Researcher: The binder covers a surface of strands and loops on an archaeal polymer-forming cytoskeletal protein, where lysines and arginines lie among glycines and hydrophobic side chains.

The target sequence is: MNLFDKYYYGNDEGRYTGTVNILGERIMDEIVASEVHVKGRLKSGRIRCNGLYVYGNVESSVIETCRIESKGRISSESITGKSMEILGMVSSEIIKCNEIKVKGRIKSENLYTEYLYVMGEISSEYVKGKSIKINGNGKVKKIEADNTKIERERVPFRKMDRLEIEKLISERVEIEDCIVGSLECRNGIIGKGTLIRHLKARGEIIIKDDARILERE

The starting design, a helical minibinder of 63 residues, is: MEEDFERYEKIMEEFERLLDAGLSFSDVMRAIVKRYRDNGDSSEELRFVFSEEEIEEVIEELR

Co-folded model of the target and the binder:
């Protein structure tokens, strides 16, 4: 006998109970449960839960949860949560999640967080957070943060494009191997392989090796 | 179904291993798609992770 009970609709206000296990391919309009487990492919309109656990593919319009753990692909229009750990891909027009860790690809138009770690590729129009760390490449139009770290810890066996950011506003930066159109910061370390077209710094900037700054205020 | 998840598990393990080794997302995708093509496998499991467009892009680049 399965140890889990299943509740599609809870009987308490704002409290979710029960476990929904989806195996195979399913199309559902709305899912409400404490835990939602997907092994396979799920397409739904709205998912509301305390934990969403994906081993496969989820396509949804709205995901409202606390925790997301995924090995696979999640596509949505809106994702709200407290923590997200992705191995694979996550794509959504809006992502609001306090802690985000992605090994793979993350794509959004607007991404609001406190802590972001991406190993792989990031694509976004706007990222706002407190601590943002990116190990990889991609394109972001605007980043606003307190601390931003951009690194490449390992040399890939094949040359790849640098991370490109049109506008980076961050109190502190430690960046390398990237292209930044406009950088506004207080303090920073600008490392090898970095090109900054316009720099405005209020405090100390350390420029290393072959980093280039075209214009400085 | 269980065989599909065994293959999917191997795909995701390789995905993480290659990323941890320092390969770019694009290079990881190329390596995984190529492995499936070279082995003659046609698998729905790739569609769990990669879009049809991503897979097509890799196949075109391998030509």

Modeller: All the structures and binding outcomes here come from computational prediction, not measurement. Each design is compared with the parent sequence, the best one up to that point.

Researcher: What does Glu16Gly + Val49Pro do?

Modeller: It is predicted to diminish binding. In the binder's first helix, Glu16 lies against target Leu87 and forms a salt bridge with target Lys103, which glycine cannot do. Proline, in the third helix, loses the backbone hydrogen bond to target Arg73. Either loss could matter.

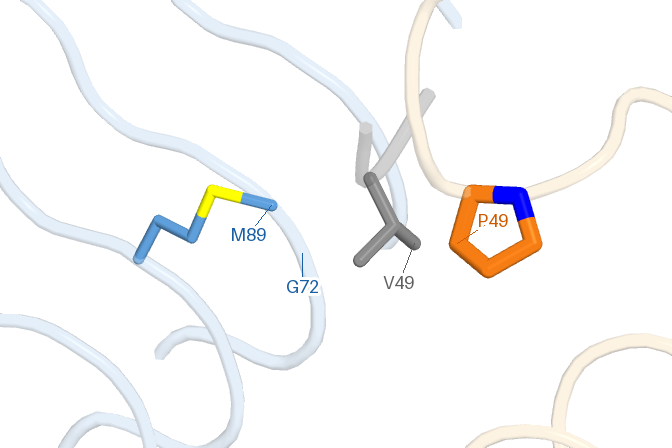
Val49Pro near target Gly72 and Met89, with the old side chain gray, the new one orange and target residues blue. Only one of the repeated predictions is pictured each time, with dashes for its possible hydrogen bonds; the text goes by what most predictions agree on, which may be fewer bonds.

Researcher: And Glu9Ser + Arg47Ser?

Modeller: Computed binding goes up, and both mutations enter the parent sequence. Binder Ser9 keeps a hydrogen bond to target Tyr55. In the third helix, Arg47 only grazes target Arg41, whereas serine hydrogen-bonds to it and adds a backbone bond to target Arg73. A small, neutral side chain plausibly suits this positive patch better.

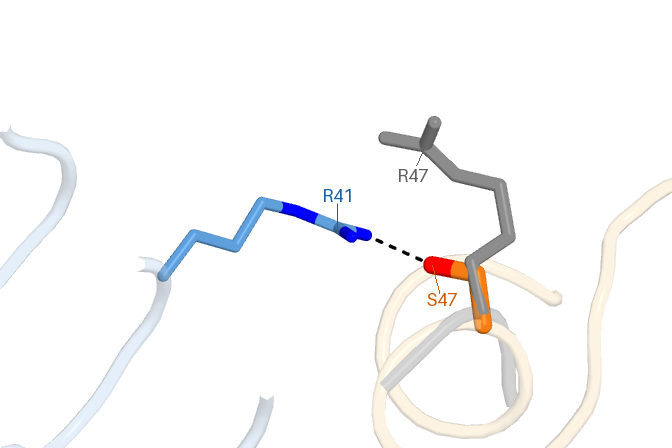
Arg47Ser beside target Arg41.

Researcher: How does Phe5Arg + Phe48Leu fare?

Modeller: The modelled interface improves, so both are kept. Binder Leu48 still rests on target Arg41 and Gly56 and gains a backbone hydrogen bond to Asn57. Binder Arg5 gives up the ring's packing and brings a positive charge near target Lys39, so its contacts don't explain the gain.

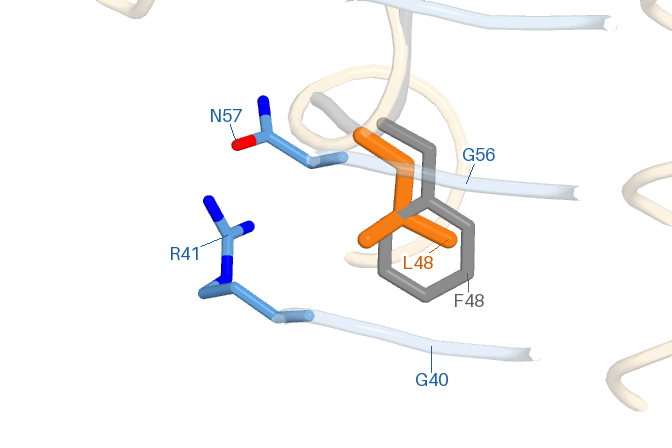
Phe48Leu with target Gly40, Arg41, Gly56 and Asn57.

Researcher: What about Glu16Arg + Asp20Ser + Glu54Gly?

Modeller: This is predicted to be severely damaging, and the binder cannot be placed reliably. In the parent sequence, Glu16 and Asp20 pair with target Lys103, and Glu54 with target Arg73 and Arg105. Removing these acids while adding a positive charge probably spoils the electrostatic match.

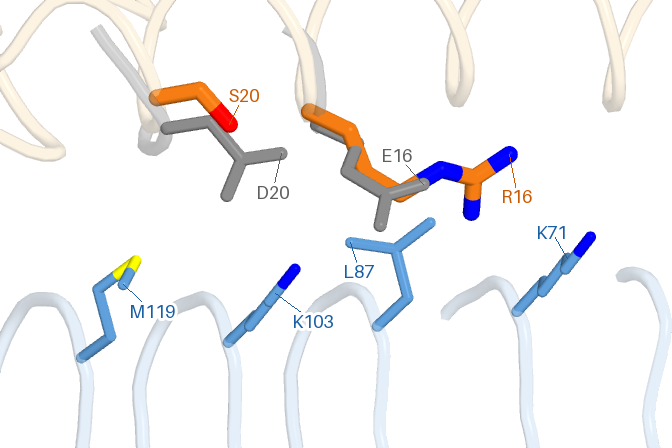
Glu16Arg + Asp20Ser overlaid on the parent pose, with target Lys71, Leu87, Lys103 and Met119.

Researcher: What happens with Tyr8Ala + Phe50Leu?

Modeller: Computed binding goes down sharply. Binder Tyr8 lies across target Tyr55 and Gly56 and hydrogen-bonds to the backbone of Lys71. Alanine retains almost none of this, and binder Leu48 loses its contacts too. Binder Leu50 still meets target Met89, which points toward the tyrosine, though neither mutation is isolated.

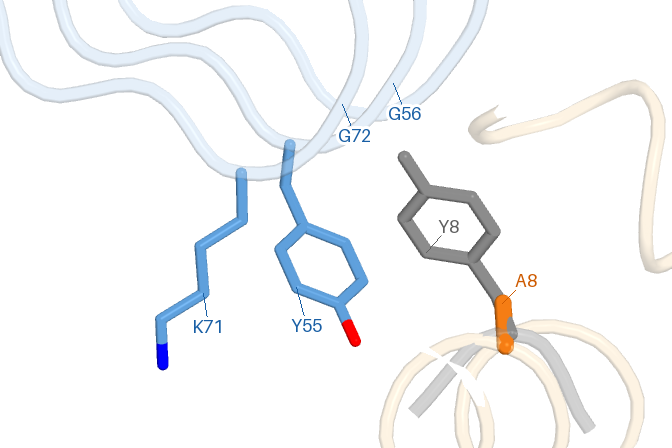
Tyr8Ala with target Tyr55, Gly56, Lys71 and Gly72.

Researcher: And Ser9Asp + Leu18Gly + Ser51Glu + Glu54Asp?

Modeller: Together they are predicted to boost binding, and all carry forward. From a binder loop, Glu51 reaches target Met89 and forms a salt bridge with Lys107, where serine only brushes Arg73. That extra charge pair may outweigh binder Asp54 keeping target Arg105 but losing Arg73. Binder Asp9 hydrogen-bonds to target Tyr55, while position 18 has no lasting contact either way.

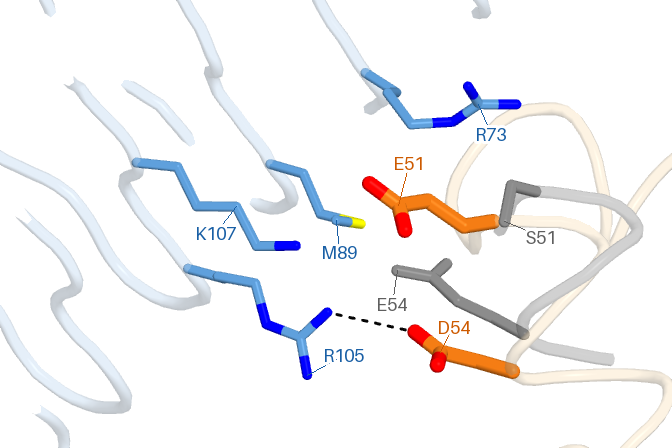
Ser51Glu + Glu54Asp with target Arg73, Met89, Arg105 and Lys107.

Researcher: What comes of Asp9Ser + Leu19Phe + Ala21Lys + Glu51Phe?

Modeller: The design is predicted to bind far more weakly, with no dependable bound arrangement. Phenylalanine cannot replace binder Glu51's salt bridge, and may crowd the spot where binder Leu19 meets target Lys103 and Met119, but both explanations are inferences.

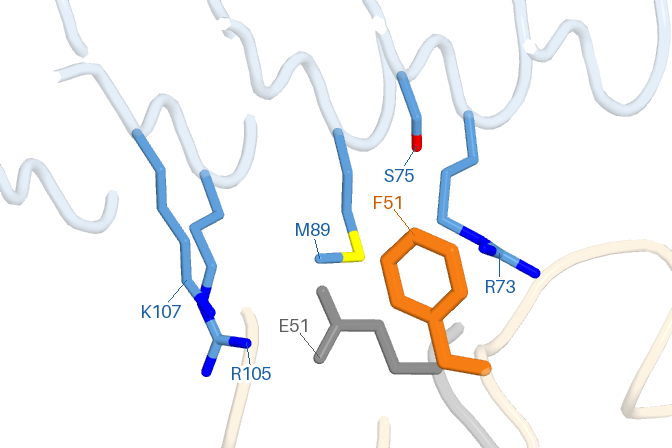
Glu51Phe overlaid on the parent pose, with target Arg73, Met89, Arg105 and Lys107.

Researcher: How about Phe25Met + Glu51Trp?

Modeller: The modelled interface deteriorates. In the second helix, Met25 keeps target Met89 and Gly104 but trades Arg105 for Gly120 and Glu121. Binder Trp51 spreads over target Arg73, Met89, Ser91 and Arg105, yet loses the Lys107 salt bridge. Broader packing apparently fails to compensate.

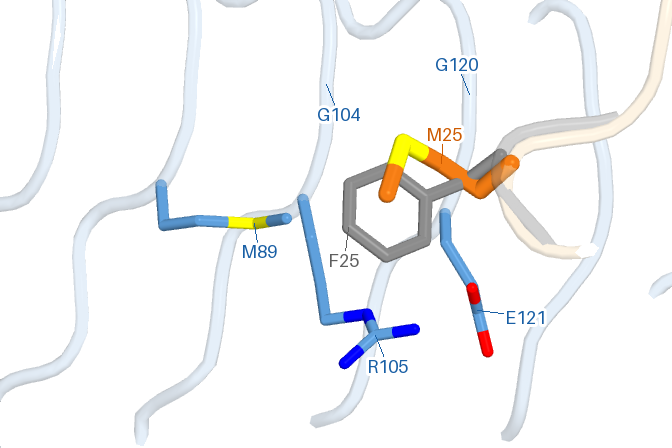
Phe25Met with target Met89, Gly104, Arg105, Gly120 and Glu121.

Researcher: What does Glu16Leu + Phe50Lys do?

Modeller: It is predicted to diminish binding greatly, leaving the binder's placement uncertain. Leucine cannot pair with target Lys103 as glutamate does, and the new lysine would sit near target Arg73, where repulsion is plausible.

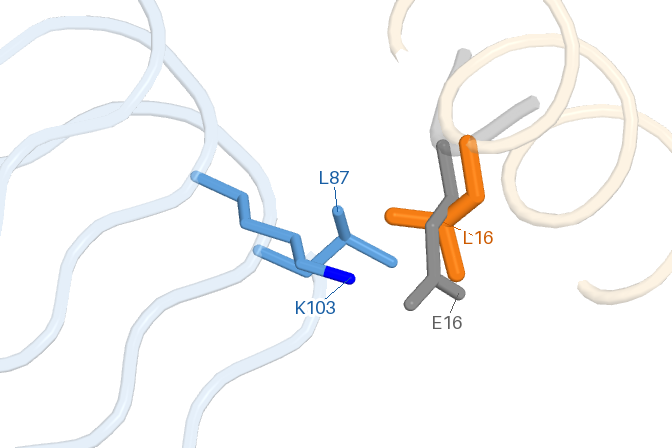
Glu16Leu overlaid on the parent pose, with target Leu87 and Lys103.

Researcher: And Asp9Gln + Asp20Gly + Asp27Ser?

Modeller: Computed binding goes down. The binder loses Asp9's hydrogen bond to target Tyr55, Asp20's salt bridge to target Lys103 and Asp27's glancing contact with target Arg158. Shedding negative charge probably works against it on this basic surface.

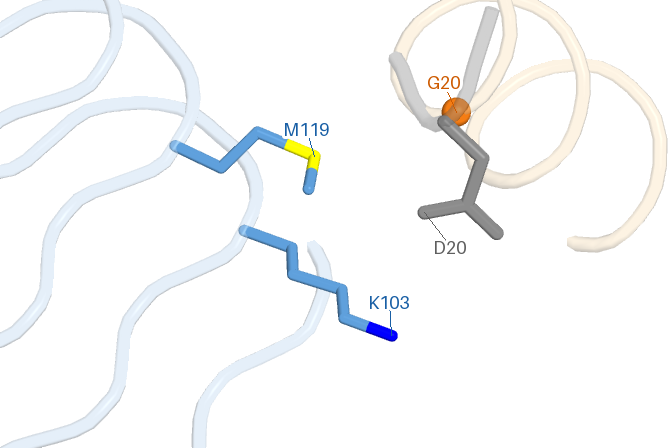
Asp20Gly with target Lys103 and Met119.

Researcher: How does Ser47Gln + Phe50Tyr fare?

Modeller: The modelled interface deteriorates markedly. Binder Gln47 keeps the backbone bond to target Arg73 but loses the hydrogen bond to Arg41, perhaps because it is too long. Binder Val49 also leaves target Gly72. Tyrosine, like the phenylalanine it replaces, only skims target Arg73 and Met89.

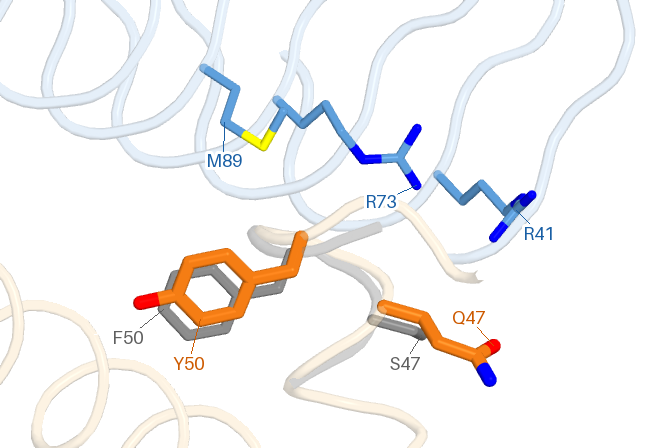
Ser47Gln + Phe50Tyr with target Arg41, Arg73 and Met89.

Researcher: What about Arg5Glu + Glu16Ile + Asp20Glu + Ala21Gly?

Modeller: That combination is predicted to be highly damaging, and no trustworthy complex emerges. Isoleucine removes an acidic partner of target Lys103, and binder Arg5's contacts with target Tyr55 may also suffer. Replacing binder Glu16 again accompanies a loss, though the other mutations could contribute.

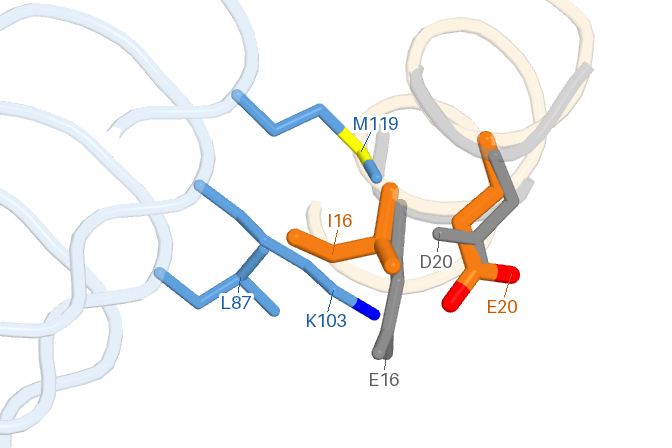
Glu16Ile + Asp20Glu overlaid on the parent pose, with target Leu87, Lys103 and Met119.

Researcher: What happens with Ala21Glu + Phe50Met?

Modeller: Computed binding goes down steeply. Both positions have at most faint contacts before and after, so these don't explain the drop. The effect may be indirect, since binder Leu23 comes away from target Val155 and Arg158, and binder Val49 from target Gly72.

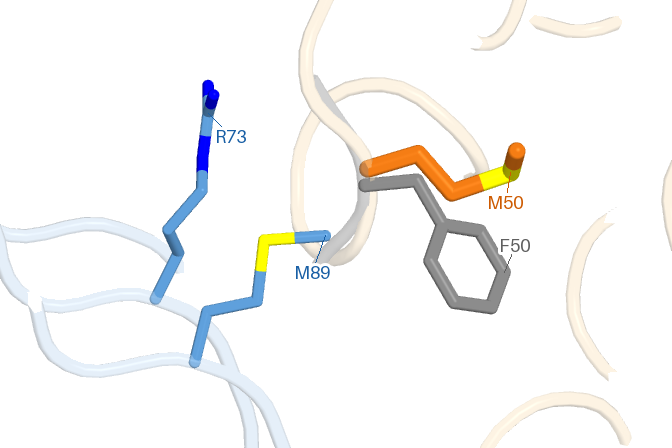
Phe50Met with target Arg73 and Met89.

Researcher: And Gly22Asn + Phe25Tyr + Phe50Leu + Glu51Asp?

Modeller: This design is predicted to bind much more weakly. Binder Asn22 gains a hydrogen bond to target Asn135, but binder positions 25 and 50 both lose touch with target Met89. Binder Asp51 lacks the salt bridge to target Lys107, presumably because aspartate is one carbon shorter than glutamate.

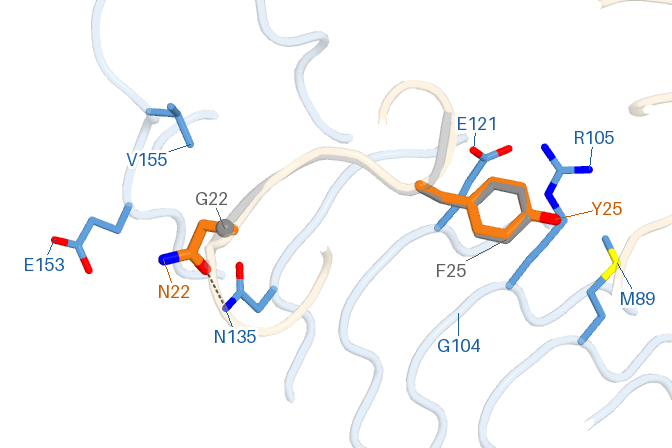
Gly22Asn + Phe25Tyr with target Met89, Gly104, Arg105, Glu121 and Asn135.

Researcher: What comes of Met12Leu + Phe15Leu + Glu45Leu?

Modeller: The set is predicted to be advantageous and joins the parent sequence. In the first helix, Leu12 preserves the packing against target Lys71 and Leu87. Binder Leu15 keeps target Leu87 but gives up Gly88 and Gly104, and binder position 45 makes no stable contact. The contacts don't explain the gain, although leucine's preference for helices might help.

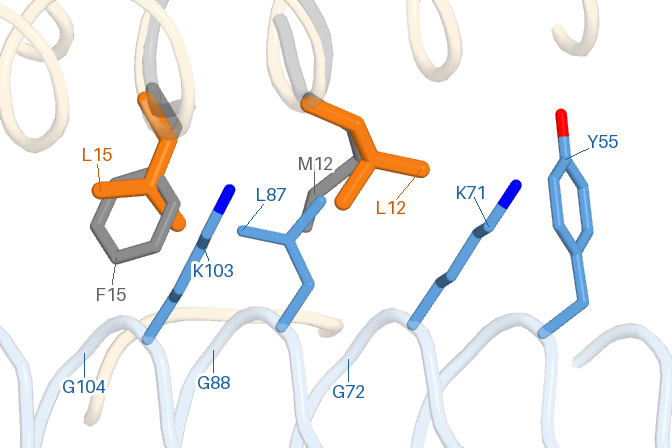
Met12Leu + Phe15Leu with target Lys71, Leu87, Gly88 and Gly104.

Researcher: How about Arg17Lys + Asp20Asn?

Modeller: It is predicted to be tolerated, without a gain, so the parent sequence stays. Binder position 17 has no regular target partner, and binder Asn20 replaces the salt bridge to target Lys103 with a hydrogen bond. A neutral polar partner seems sufficient here.

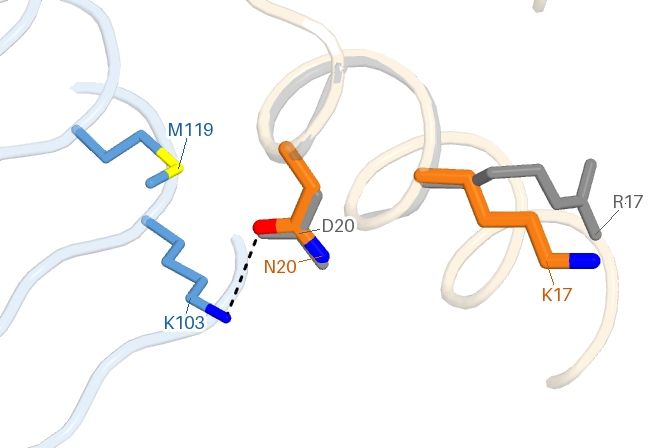
Arg17Lys + Asp20Asn with target Lys103 and Met119.

Researcher: And Arg17Lys + Asp20Asn + Arg63Gln?

Modeller: Computed binding is essentially unchanged, and nothing carries forward. Asparagine again hydrogen-bonds to target Lys103, while the binder's terminal residue has no persistent contact as either arginine or glutamine.

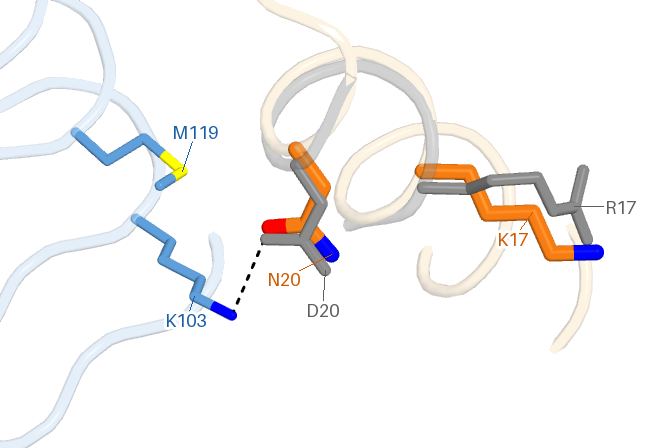
Arg17Lys + Asp20Asn in this design, beside target Lys103 and Met119.

Researcher: What does Asp20Asn + Leu23Tyr do?

Modeller: Predicted binding holds about level, and the parent sequence stands. The hydrogen bond to target Lys103 recurs. In a binder loop, Tyr23 keeps leucine's contact with target Val155 and extends to Arg158, with no evident benefit.

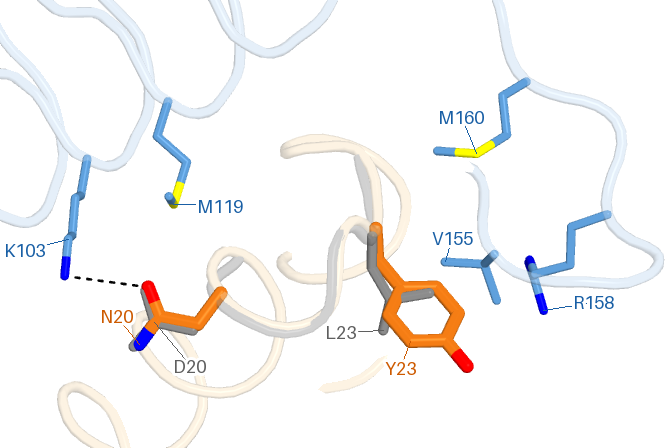
Asp20Asn + Leu23Tyr with target Lys103, Met119, Val155, Arg158 and Met160.

Researcher: Which design is best overall?

Modeller: The one that adds Met12Leu + Phe15Leu + Glu45Leu to the mutations kept earlier. It is predicted to bind far more tightly than the starting design, with a confidently modelled interface.

Its sequence is: MEEDRERYDKILEELERGLDAGLSFSDVMRAIVKRYRDNGDSSELLSLVFEEEDIEEVIEELR

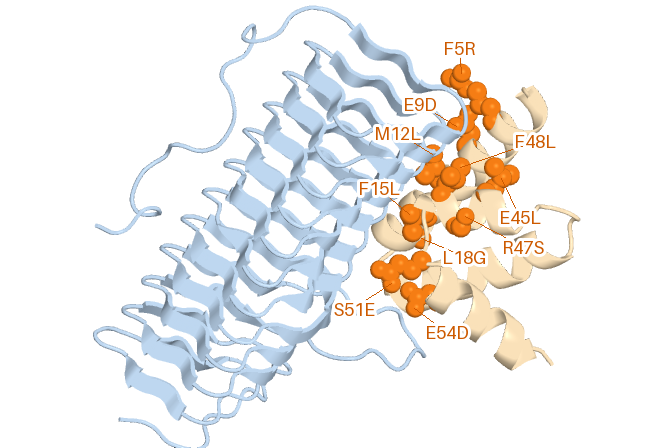
The whole final complex, with the target pale blue, the binder pale orange and side chains that differ from the start as orange spheres.

Researcher: What does this target want from a binder?

Modeller: The predictions favor acids that reach its positive side chains: binder Glu16 at target Lys103, binder Glu51 at target Lys107 and binder Asp54 at target Arg105. Binder position 20 accepts aspartate or asparagine.

They also favor binder Tyr8 and a hydrogen-bonding residue at position 9 against target Tyr55, and a small polar Ser47 by target Arg41. Hydrophobic packing comes from binder leucines 12 and 15 on target Leu87, binder Leu19 on target Met119, binder Phe25 on target Met89 and Gly104, and binder Leu48 and Val49 over the target's loop glycines.

The predictions argue against stripping out interface acids, shortening binder Glu51 or trading it for an aromatic, and replacing binder Phe50. Despite that residue's modest contacts, every design that changes it is predicted to bind far more weakly. Because the mutations come in groups, these preferences for individual positions remain inferences.